A tryptophan lies on one strand of this target, a lipocalin family protein from an uncultured Rikenella species. Its broad ring belongs to a site that mixes greasy side chains with many acidic ones, and our starting point is an 82-residue minibinder that reaches it mostly through loops.

Target: MTWEVYKTYYADEEGSEWDDEYGVAAGCQSFLIITANGTGAMEDIDEGNKHTTSFTYEIESGYVTITDSYGDTERWTVKSLTDKGLVLESICGNETLAIYYKRIK

Starting binder: MKIVKVSENYIGELDDNGIVSVRFKTKEEVKEFKKENRKMYPYPYHPKFKILSIEYDEEEGLYDVLVKPVLLGPVYDYPPEV

Co-folded model of the target and the binder:
């Protein structure tokens, strides 16, 4: 499955911001690629340059836990999952980040 | 340990655990960094960070800010300082 970021939300104790134009206006794209064997990748395309970062993941009811190359983990709440959209949310201390994906494969 | 660009105007030290230490002289600089970091794509040269801690180092007279790249952030790579 492949998902594309189209909108983000970020908040801290001092303010919040929606970002729904940045990647489109600059020609930047960010993809989340999920494979069935518990591996995934992020693919970022910026000014024609492609960068791919690999990770492993585990899905439990309502959560996705991502493990990076350092062995460090990050748990995301599955706020919404449909056949066309995915919303992941992470709350850490006073910060909230939500990433809005549309399915492209 | 690498010197990395954490935003358009700031650099930091990346340790072997993926944590970046950024030091600022003033609280106003810390606020500007946080404002810049609120966007998912702050600029094409640095990742989106989560802020782990902000502490004033009385010995050095500096604000020491520890950050880590968001794992699902759109830009996870660190360009080296040139």
């Amino acid at each position: 499955m492949t998902w594309e970021v189209y909108k983000t939300y970020y908040a801290d104790e001092e303010g919040s911001e929606w970002d729904d134009e940045y990647g489109v206006a600059a020609g930047c794209q960010s993809f989340l690629i999920i494979t069935a064997n518990g591996t995934g990748a992020m693919e970022d395309i910026d000014e024609g340059n492609k960068h791919t970062t690999s990770f492993t993941y585990e899905i439990e009811s309502g959560y996705v836990t991502i493990t990076d190359s350092y062995g460090d983990t990050e748990r995301w709440t599955v706020k919404s999952l449909t056949d066309k959209g995915l919303v992941l949310e992470s709350i850490c201390g006073n910060e909230t980040l939500a990433i809005y994906y549309k399915r492209i494969k | 340990m690498k010197i990395v660009k954490v935003s358009e105007n700031y650099i930091g030290e990346l340790d072997d655990n993926g944590i970046v230490s950024v030091r600022f002289k003033t609280k106003e600089e810390v606020k500007e960094f946080k404002k810049e970091n609120r966007k998912m794509y702050p600029y094409p040269y640095h990742p989106k960070f989560k802020i782990l801690s902000i502490e004033y180092d009385e010995e050095e007279g500096l604000y020491d800010v520890l950050v880590k790249p968001v794992l699902l952030g759109p830009v996870y790579d660190y360009p080296p300082e040139v």

Every structure and outcome here is computed, and none has been checked by experiment. Each design changes the incumbent, the best binder so far, and is compared with it.

Q: What happens with glutamate in place of Asp16, lysine in place of Arg38, phenylalanine in place of Tyr41 and serine in place of Val70?

A: The design is predicted to bind worse, with no reliable placement on the target. In the starting binder, Arg38 forms salt bridges with target Asp12 and Glu14, Tyr41 leans on target Tyr22, and Val70 touches target Trp76 and Leu97, while Asp16 has no lasting partner. Polar serine may suit that greasy patch poorly, but no change is isolated.

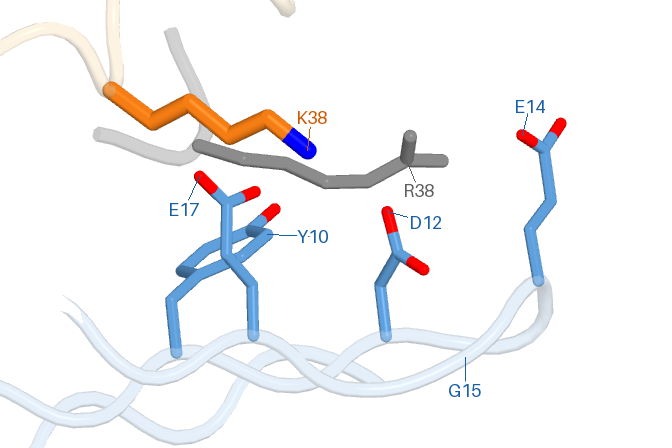
Lysine (orange) in place of binder Arg38 (gray), with target residues including Tyr10, Asp12 and Glu14 in blue. Dashes in these pictures mark polar contacts in a single prediction; some don't hold up in repeat predictions, and the text doesn't count them.

Q: How about tyrosine in place of Val70?

A: Predicted affinity is far higher. Tyrosine keeps valine's partners, target Trp76 and Leu97, and its larger ring probably covers their nonpolar surface more fully. Elsewhere, binder Asn37 gains a hydrogen bond to target Tyr10. This design becomes the incumbent.

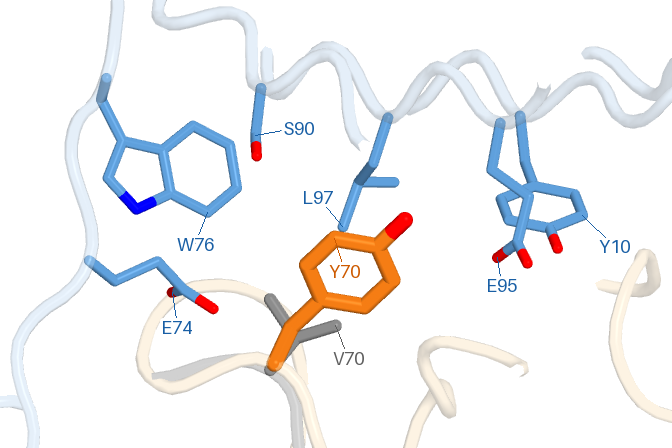
Tyrosine in place of Val70, near target Trp76, Ser90 and Leu97.

Q: What does arginine in place of Tyr41 do?

A: Predicted binding stays about the same. Arginine preserves the loop's contacts with target Tyr22 and Cys28, adding a salt bridge to Asp19 and a hydrogen bond to the Glu21 backbone. Binder Asn37 loses its hydrogen bond, however, so gains and losses may cancel. Tyr41 stays.

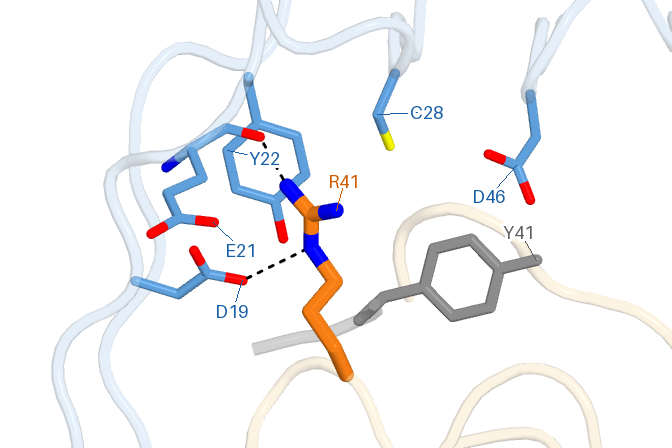
Arginine in place of Tyr41, with target Asp19, Glu21, Tyr22 and Cys28.

Q: And leucine in place of Lys48, with tyrosine in place of Ile51?

A: This is expected to be a weaker binder. Position 48 trades target Tyr10 for Leu97, while strand position 51 still touches target Glu95 but loses its backbone hydrogen bond there. Binder Lys34 also loses a salt bridge to target Glu14. The lost polar contacts may explain the result, though either change could be responsible.

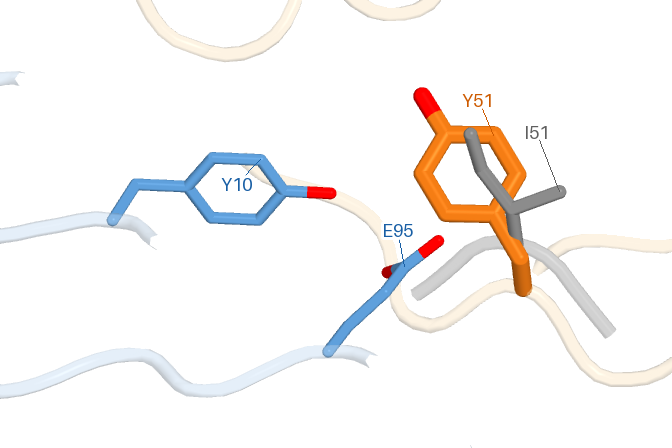
Tyrosine in place of Ile51, with target Tyr10 and Glu95.

Q: What comes of glycine in place of Pro44 and valine in place of Tyr45?

A: The pair is predicted to improve binding. Neither old residue holds a consistent contact. Now the binder shifts, glycine grazes target Asp19, and the backbone of Val45 hydrogen-bonds to target Thr8 and Asp19. A more flexible, less bulky loop may settle closer to the surface. Both changes enter the incumbent, sharing the credit.

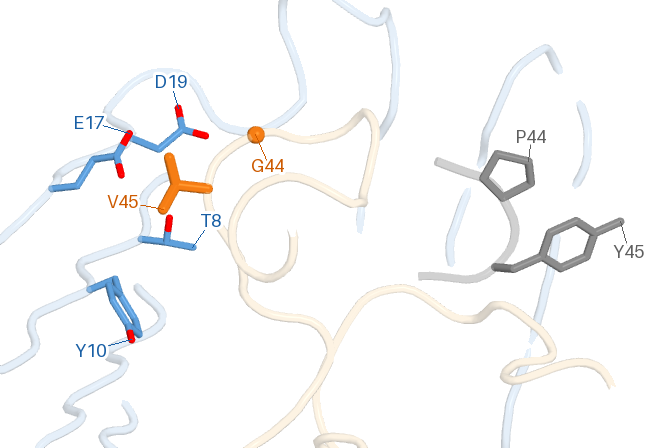
Glycine in place of Pro44 and valine in place of Tyr45, near target Thr8, Glu17 and Asp19, with the old binder overlaid on the new pose.

Q: How does arginine in place of Tyr41 fare alongside phenylalanine in place of Tyr78?

A: Predicted affinity is lower. Neither loop position engages the target consistently, before or after. Binder Tyr43 loses its hold on target Tyr22 and Gly23, which suggests an indirect effect, but the local contacts offer no explanation.

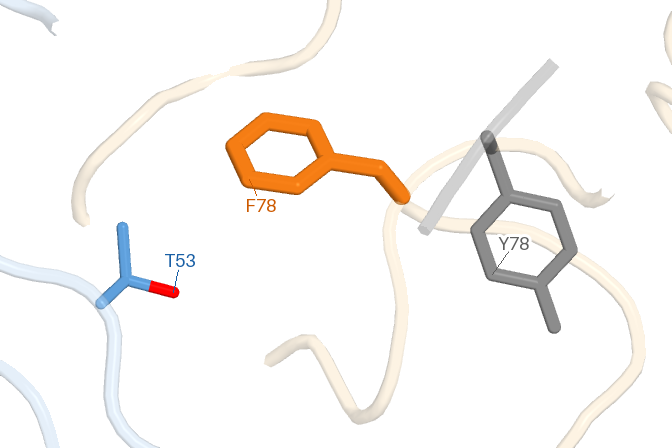
Phenylalanine in place of Tyr78, with target Thr53.

Q: What about arginine in place of Tyr41 alone, on this incumbent?

A: It is predicted to impair binding. Arginine reaches target Tyr22 but finds no acidic partner, and nearby binder residues Tyr43 and Val45 lose backbone hydrogen bonds to target Gly23 and Asp19. The same change was neutral earlier, so its effect seems to depend on the surrounding loop.

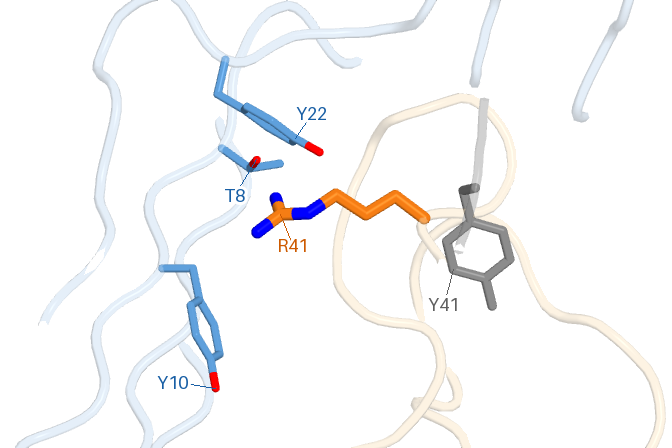
Arginine in place of Tyr41, with target Thr8, Tyr10 and Tyr22.

Q: What follows from tryptophan in place of Leu72?

A: The design is predicted to bind far worse. Leucine, on a loop, nestles against target Met42, Ile66 and Trp76, and its backbone hydrogen-bonds to Glu74. Tryptophan keeps the greasy partners but loses that bond, and binder Tyr43 lets go of target Tyr22. The ring is probably too bulky to sit here without displacing the backbone.

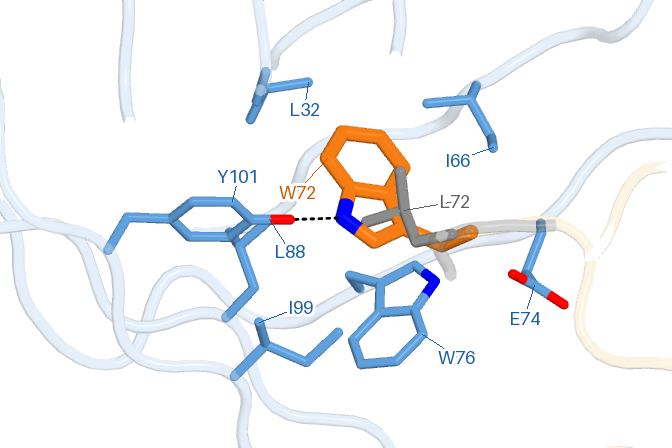
Tryptophan in place of Leu72, among target Ile66, Glu74 and Trp76.

Q: What is the effect of isoleucine in place of Lys50?

A: Predicted affinity falls sharply, and no dependable pose emerges. From its binder strand, Lys50 forms a salt bridge with target Glu74. Isoleucine is shorter and uncharged, so it cannot replace that pairing, which likely helps position the binder.

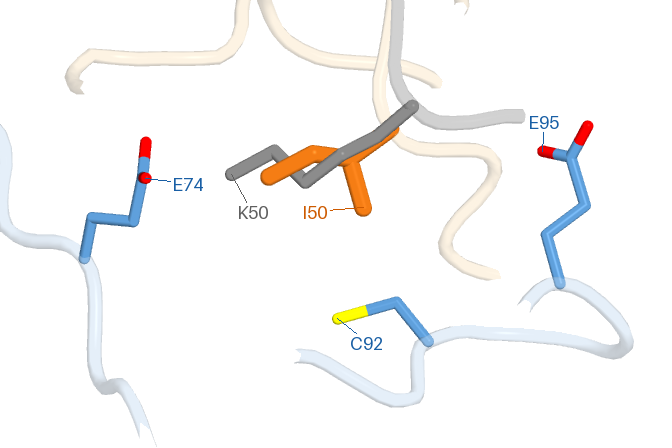
Isoleucine in place of Lys50, with target Glu74, Cys92 and Glu95.

Q: And tryptophan in place of Lys34?

A: A much weaker binder is expected. This lysine, on the binder's first helix, pairs with target Asp12 and Glu13. Tryptophan gives up both and lies against target Asn94 and Glu95, while binder Arg38 loses its salt bridge to target Glu17. Ring packing appears a poor substitute for charge pairing here.

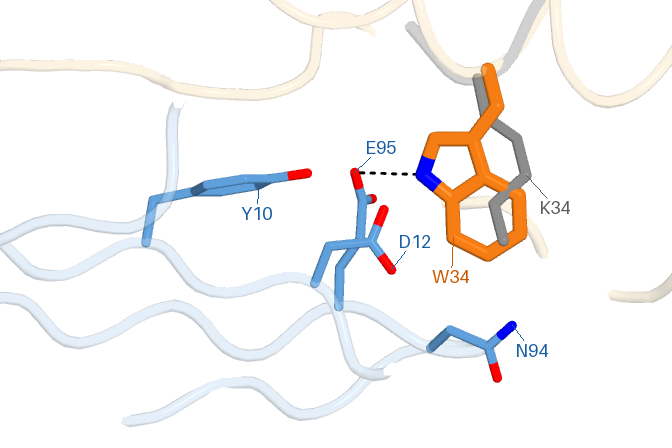
Tryptophan in place of Lys34, with target Asp12, Asn94 and Glu95 and the old binder overlaid on the new pose.

Q: What about arginine in place of Lys34, glycine in place of Arg38, valine in place of Pro69 and alanine in place of Leu71?

A: Together they are predicted to impair binding severely, leaving the pose uncertain. In the incumbent, Lys34 and Arg38 pair with the acidic stretch around target Asp12, Pro69 brushes target Glu74, and Leu71 lies along target Asp68, Asp72, Thr73 and Glu74. Glycine and alanine remove much contact surface, a plausible but unseparated cause.

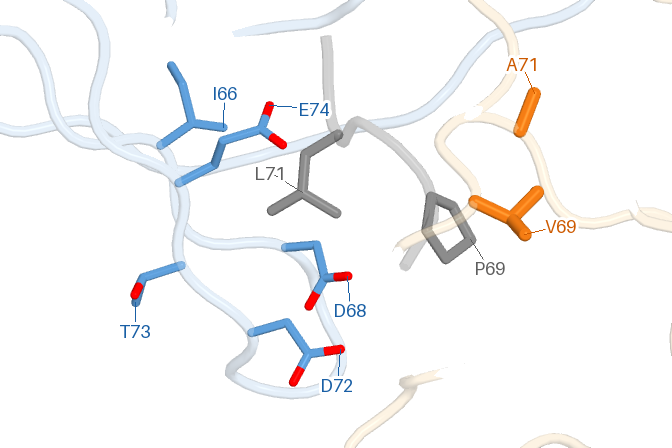
Alanine in place of Leu71 and valine in place of Pro69, overlaid on the earlier pose near target Asp68, Thr73 and Glu74.

Q: How does the binder respond to phenylalanine in place of Arg38, isoleucine in place of Pro42, arginine in place of Lys50 and tyrosine in place of Leu72?

A: It is predicted to bind much worse, without a trustworthy pose. Position 38 loses its charge, position 50 keeps its own, and Pro42 had only skimmed target Ala26 and Asp46. Tyrosine at 72 may crowd the space beside target Trp76, as tryptophan seemed to, but any of these changes could contribute.

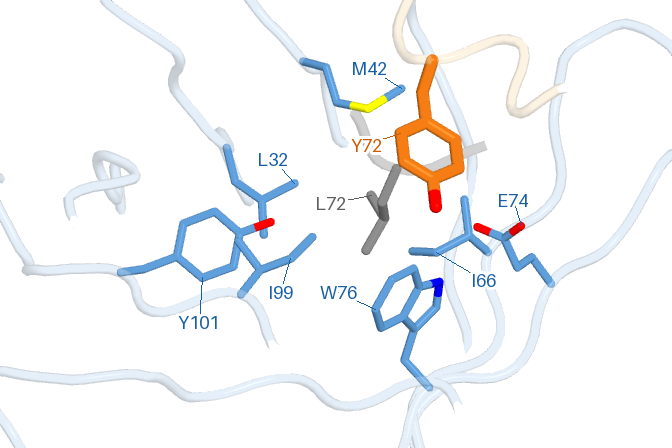
Tyrosine in place of Leu72, overlaid on the earlier pose beside target Met42, Ile66 and Trp76.

Q: What happens with serine in place of Tyr43 and histidine in place of Lys68?

A: Predicted affinity is far lower, and the binder's placement is unresolved. The loop's Tyr43 had rested on target Tyr22, Cys28 and Asp44, while the strand's Lys68 paired with target Asp72. Serine lacks the ring and histidine is mostly uncharged, so both interactions probably suffer.

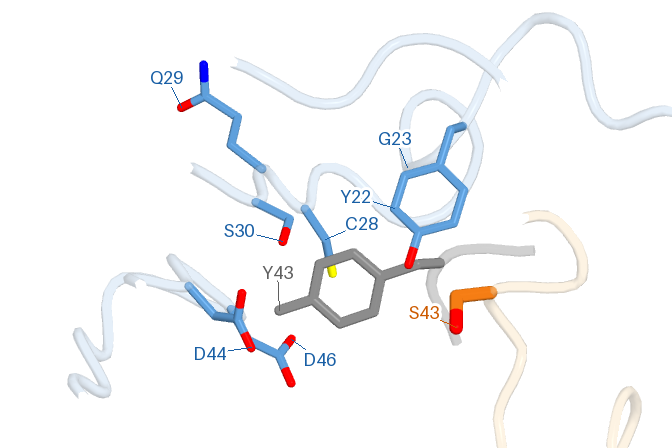
Serine in place of Tyr43, overlaid on the earlier pose near target Tyr22, Cys28 and Asp44.

Q: And glycine in place of Tyr43, with phenylalanine in place of Tyr70?

A: This is expected to be a far weaker binder. Phenylalanine still meets target Trp76 and Leu97, whereas glycine only grazes target Ala25 and Cys28 and loses the backbone hydrogen bond to Gly23. That points toward position 43, though the missing hydroxyl at 70 may matter too.

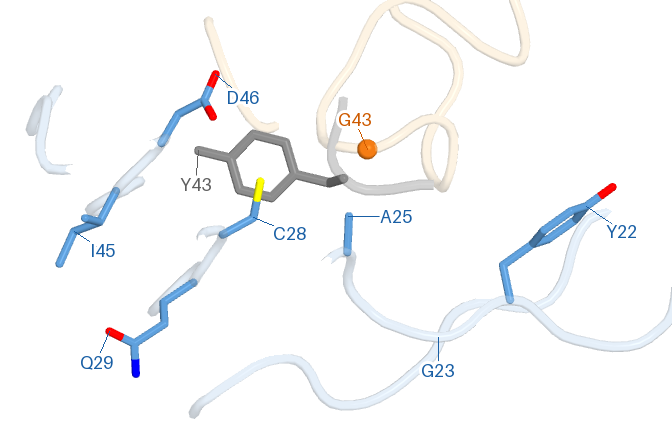
Glycine in place of Tyr43, with target Tyr22, Gly23, Ala25 and Cys28.

Q: What does glutamate in place of Arg38 do?

A: It is predicted to impair binding greatly. Arginine's salt bridges to target Asp12 and Glu17 disappear, and a negative charge now sits close to Asp12. Repulsion likely outweighs the new hydrogen bond to target Ser16 and contact with Trp18.

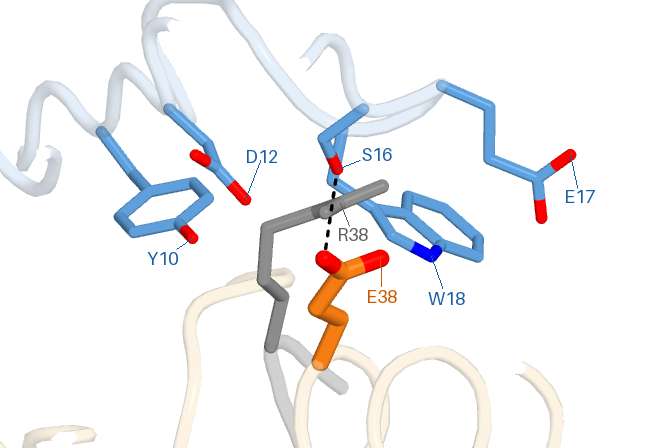
Glutamate in place of Arg38, with target Asp12, Ser16, Glu17 and Trp18.

Q: What comes of isoleucine in place of Arg38, arginine in place of Tyr41, asparagine in place of Val75 and valine in place of Pro80?

A: The design is predicted to bind better, in a shifted pose. Ile38 gives up the salt bridges and lies against target Tyr10 and Trp18, a sensible match for a greasy side chain. Arg41 now pairs with target Asp46 and Glu47. Asn75 abandons valine's contacts, including target Met42 and Asp44, and position 80 remains uninvolved. No single change can claim the gain, and all four join the incumbent.

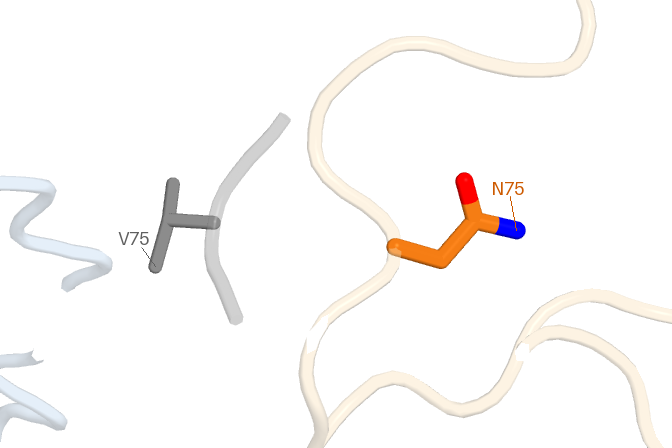
Asparagine in place of Val75, with the old binder overlaid on the new pose and no target residue near enough to draw.

Q: How about arginine in place of Tyr43 and phenylalanine in place of His46?

A: Predicted affinity is much lower. In the incumbent's pose, Tyr43 sits among target Val5, Thr8, Ser30 and Ile99 and hydrogen-bonds to Asp44. Arginine leaves them for target Tyr22 and Cys28. Phenylalanine keeps histidine's contact with target Leu97 and adds Thr8, Tyr22 and Ile99, apparently without compensating. Losing the tyrosine is the likelier cause, though it is never tested alone.

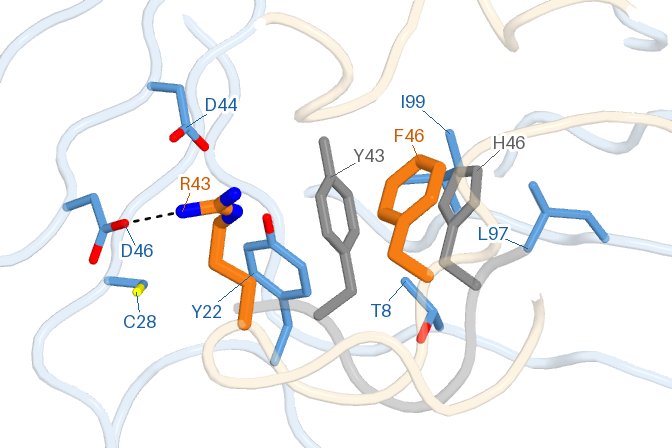
Arginine in place of Tyr43 and phenylalanine in place of His46, with target Thr8, Tyr22, Asp44 and Ile99 and the old binder overlaid on the new pose.

The best design overall carries Ile38, Arg41, Gly44, Val45, Tyr70, Asn75 and Val80. It has a confidently modelled interface and is expected to be a far stronger binder than the start.

Final binder: MKIVKVSENYIGELDDNGIVSVRFKTKEEVKEFKKENIKMRPYGVHPKFKILSIEYDEEEGLYDVLVKPYLLGPNYDYPVEV

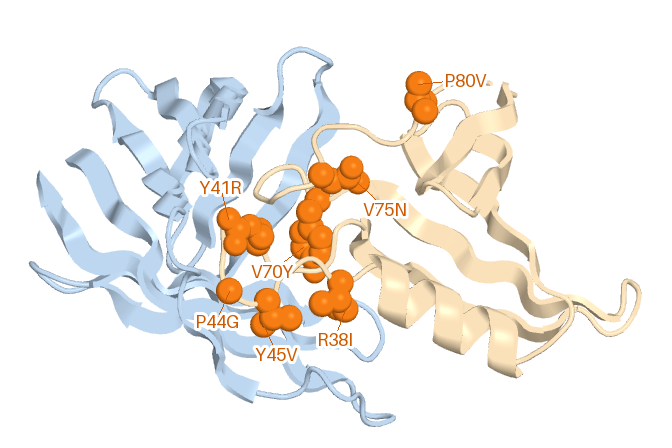
The final complex, with the target pale blue, the binder pale orange and side chains that differ from the start as orange spheres.

The predictions favor carefully sized nonpolar side chains around target Trp76: tyrosine at binder position 70, covering Trp76 and Leu97, and leucine at 72, where larger rings are best avoided. Binder Leu71 and Leu72 also hold target Glu74 through backbone hydrogen bonds. In the other main loop, the predictions favor tyrosine at 43, since every design lacking it fares much worse, and glycine with valine at 44 and 45, near target Thr8.

Against the target's acids, they favor lysine at binder positions 34 and 50, facing Asp12 and Glu74, over greasy replacements. Position 38 can take arginine or, in the final combination, isoleucine against target Tyr10 and Trp18, but glutamate there is strongly disfavored. Arginine at 41 is part of a predicted gain only in the design where it reaches target Asp46 and Glu47, so its value appears to depend on the pose.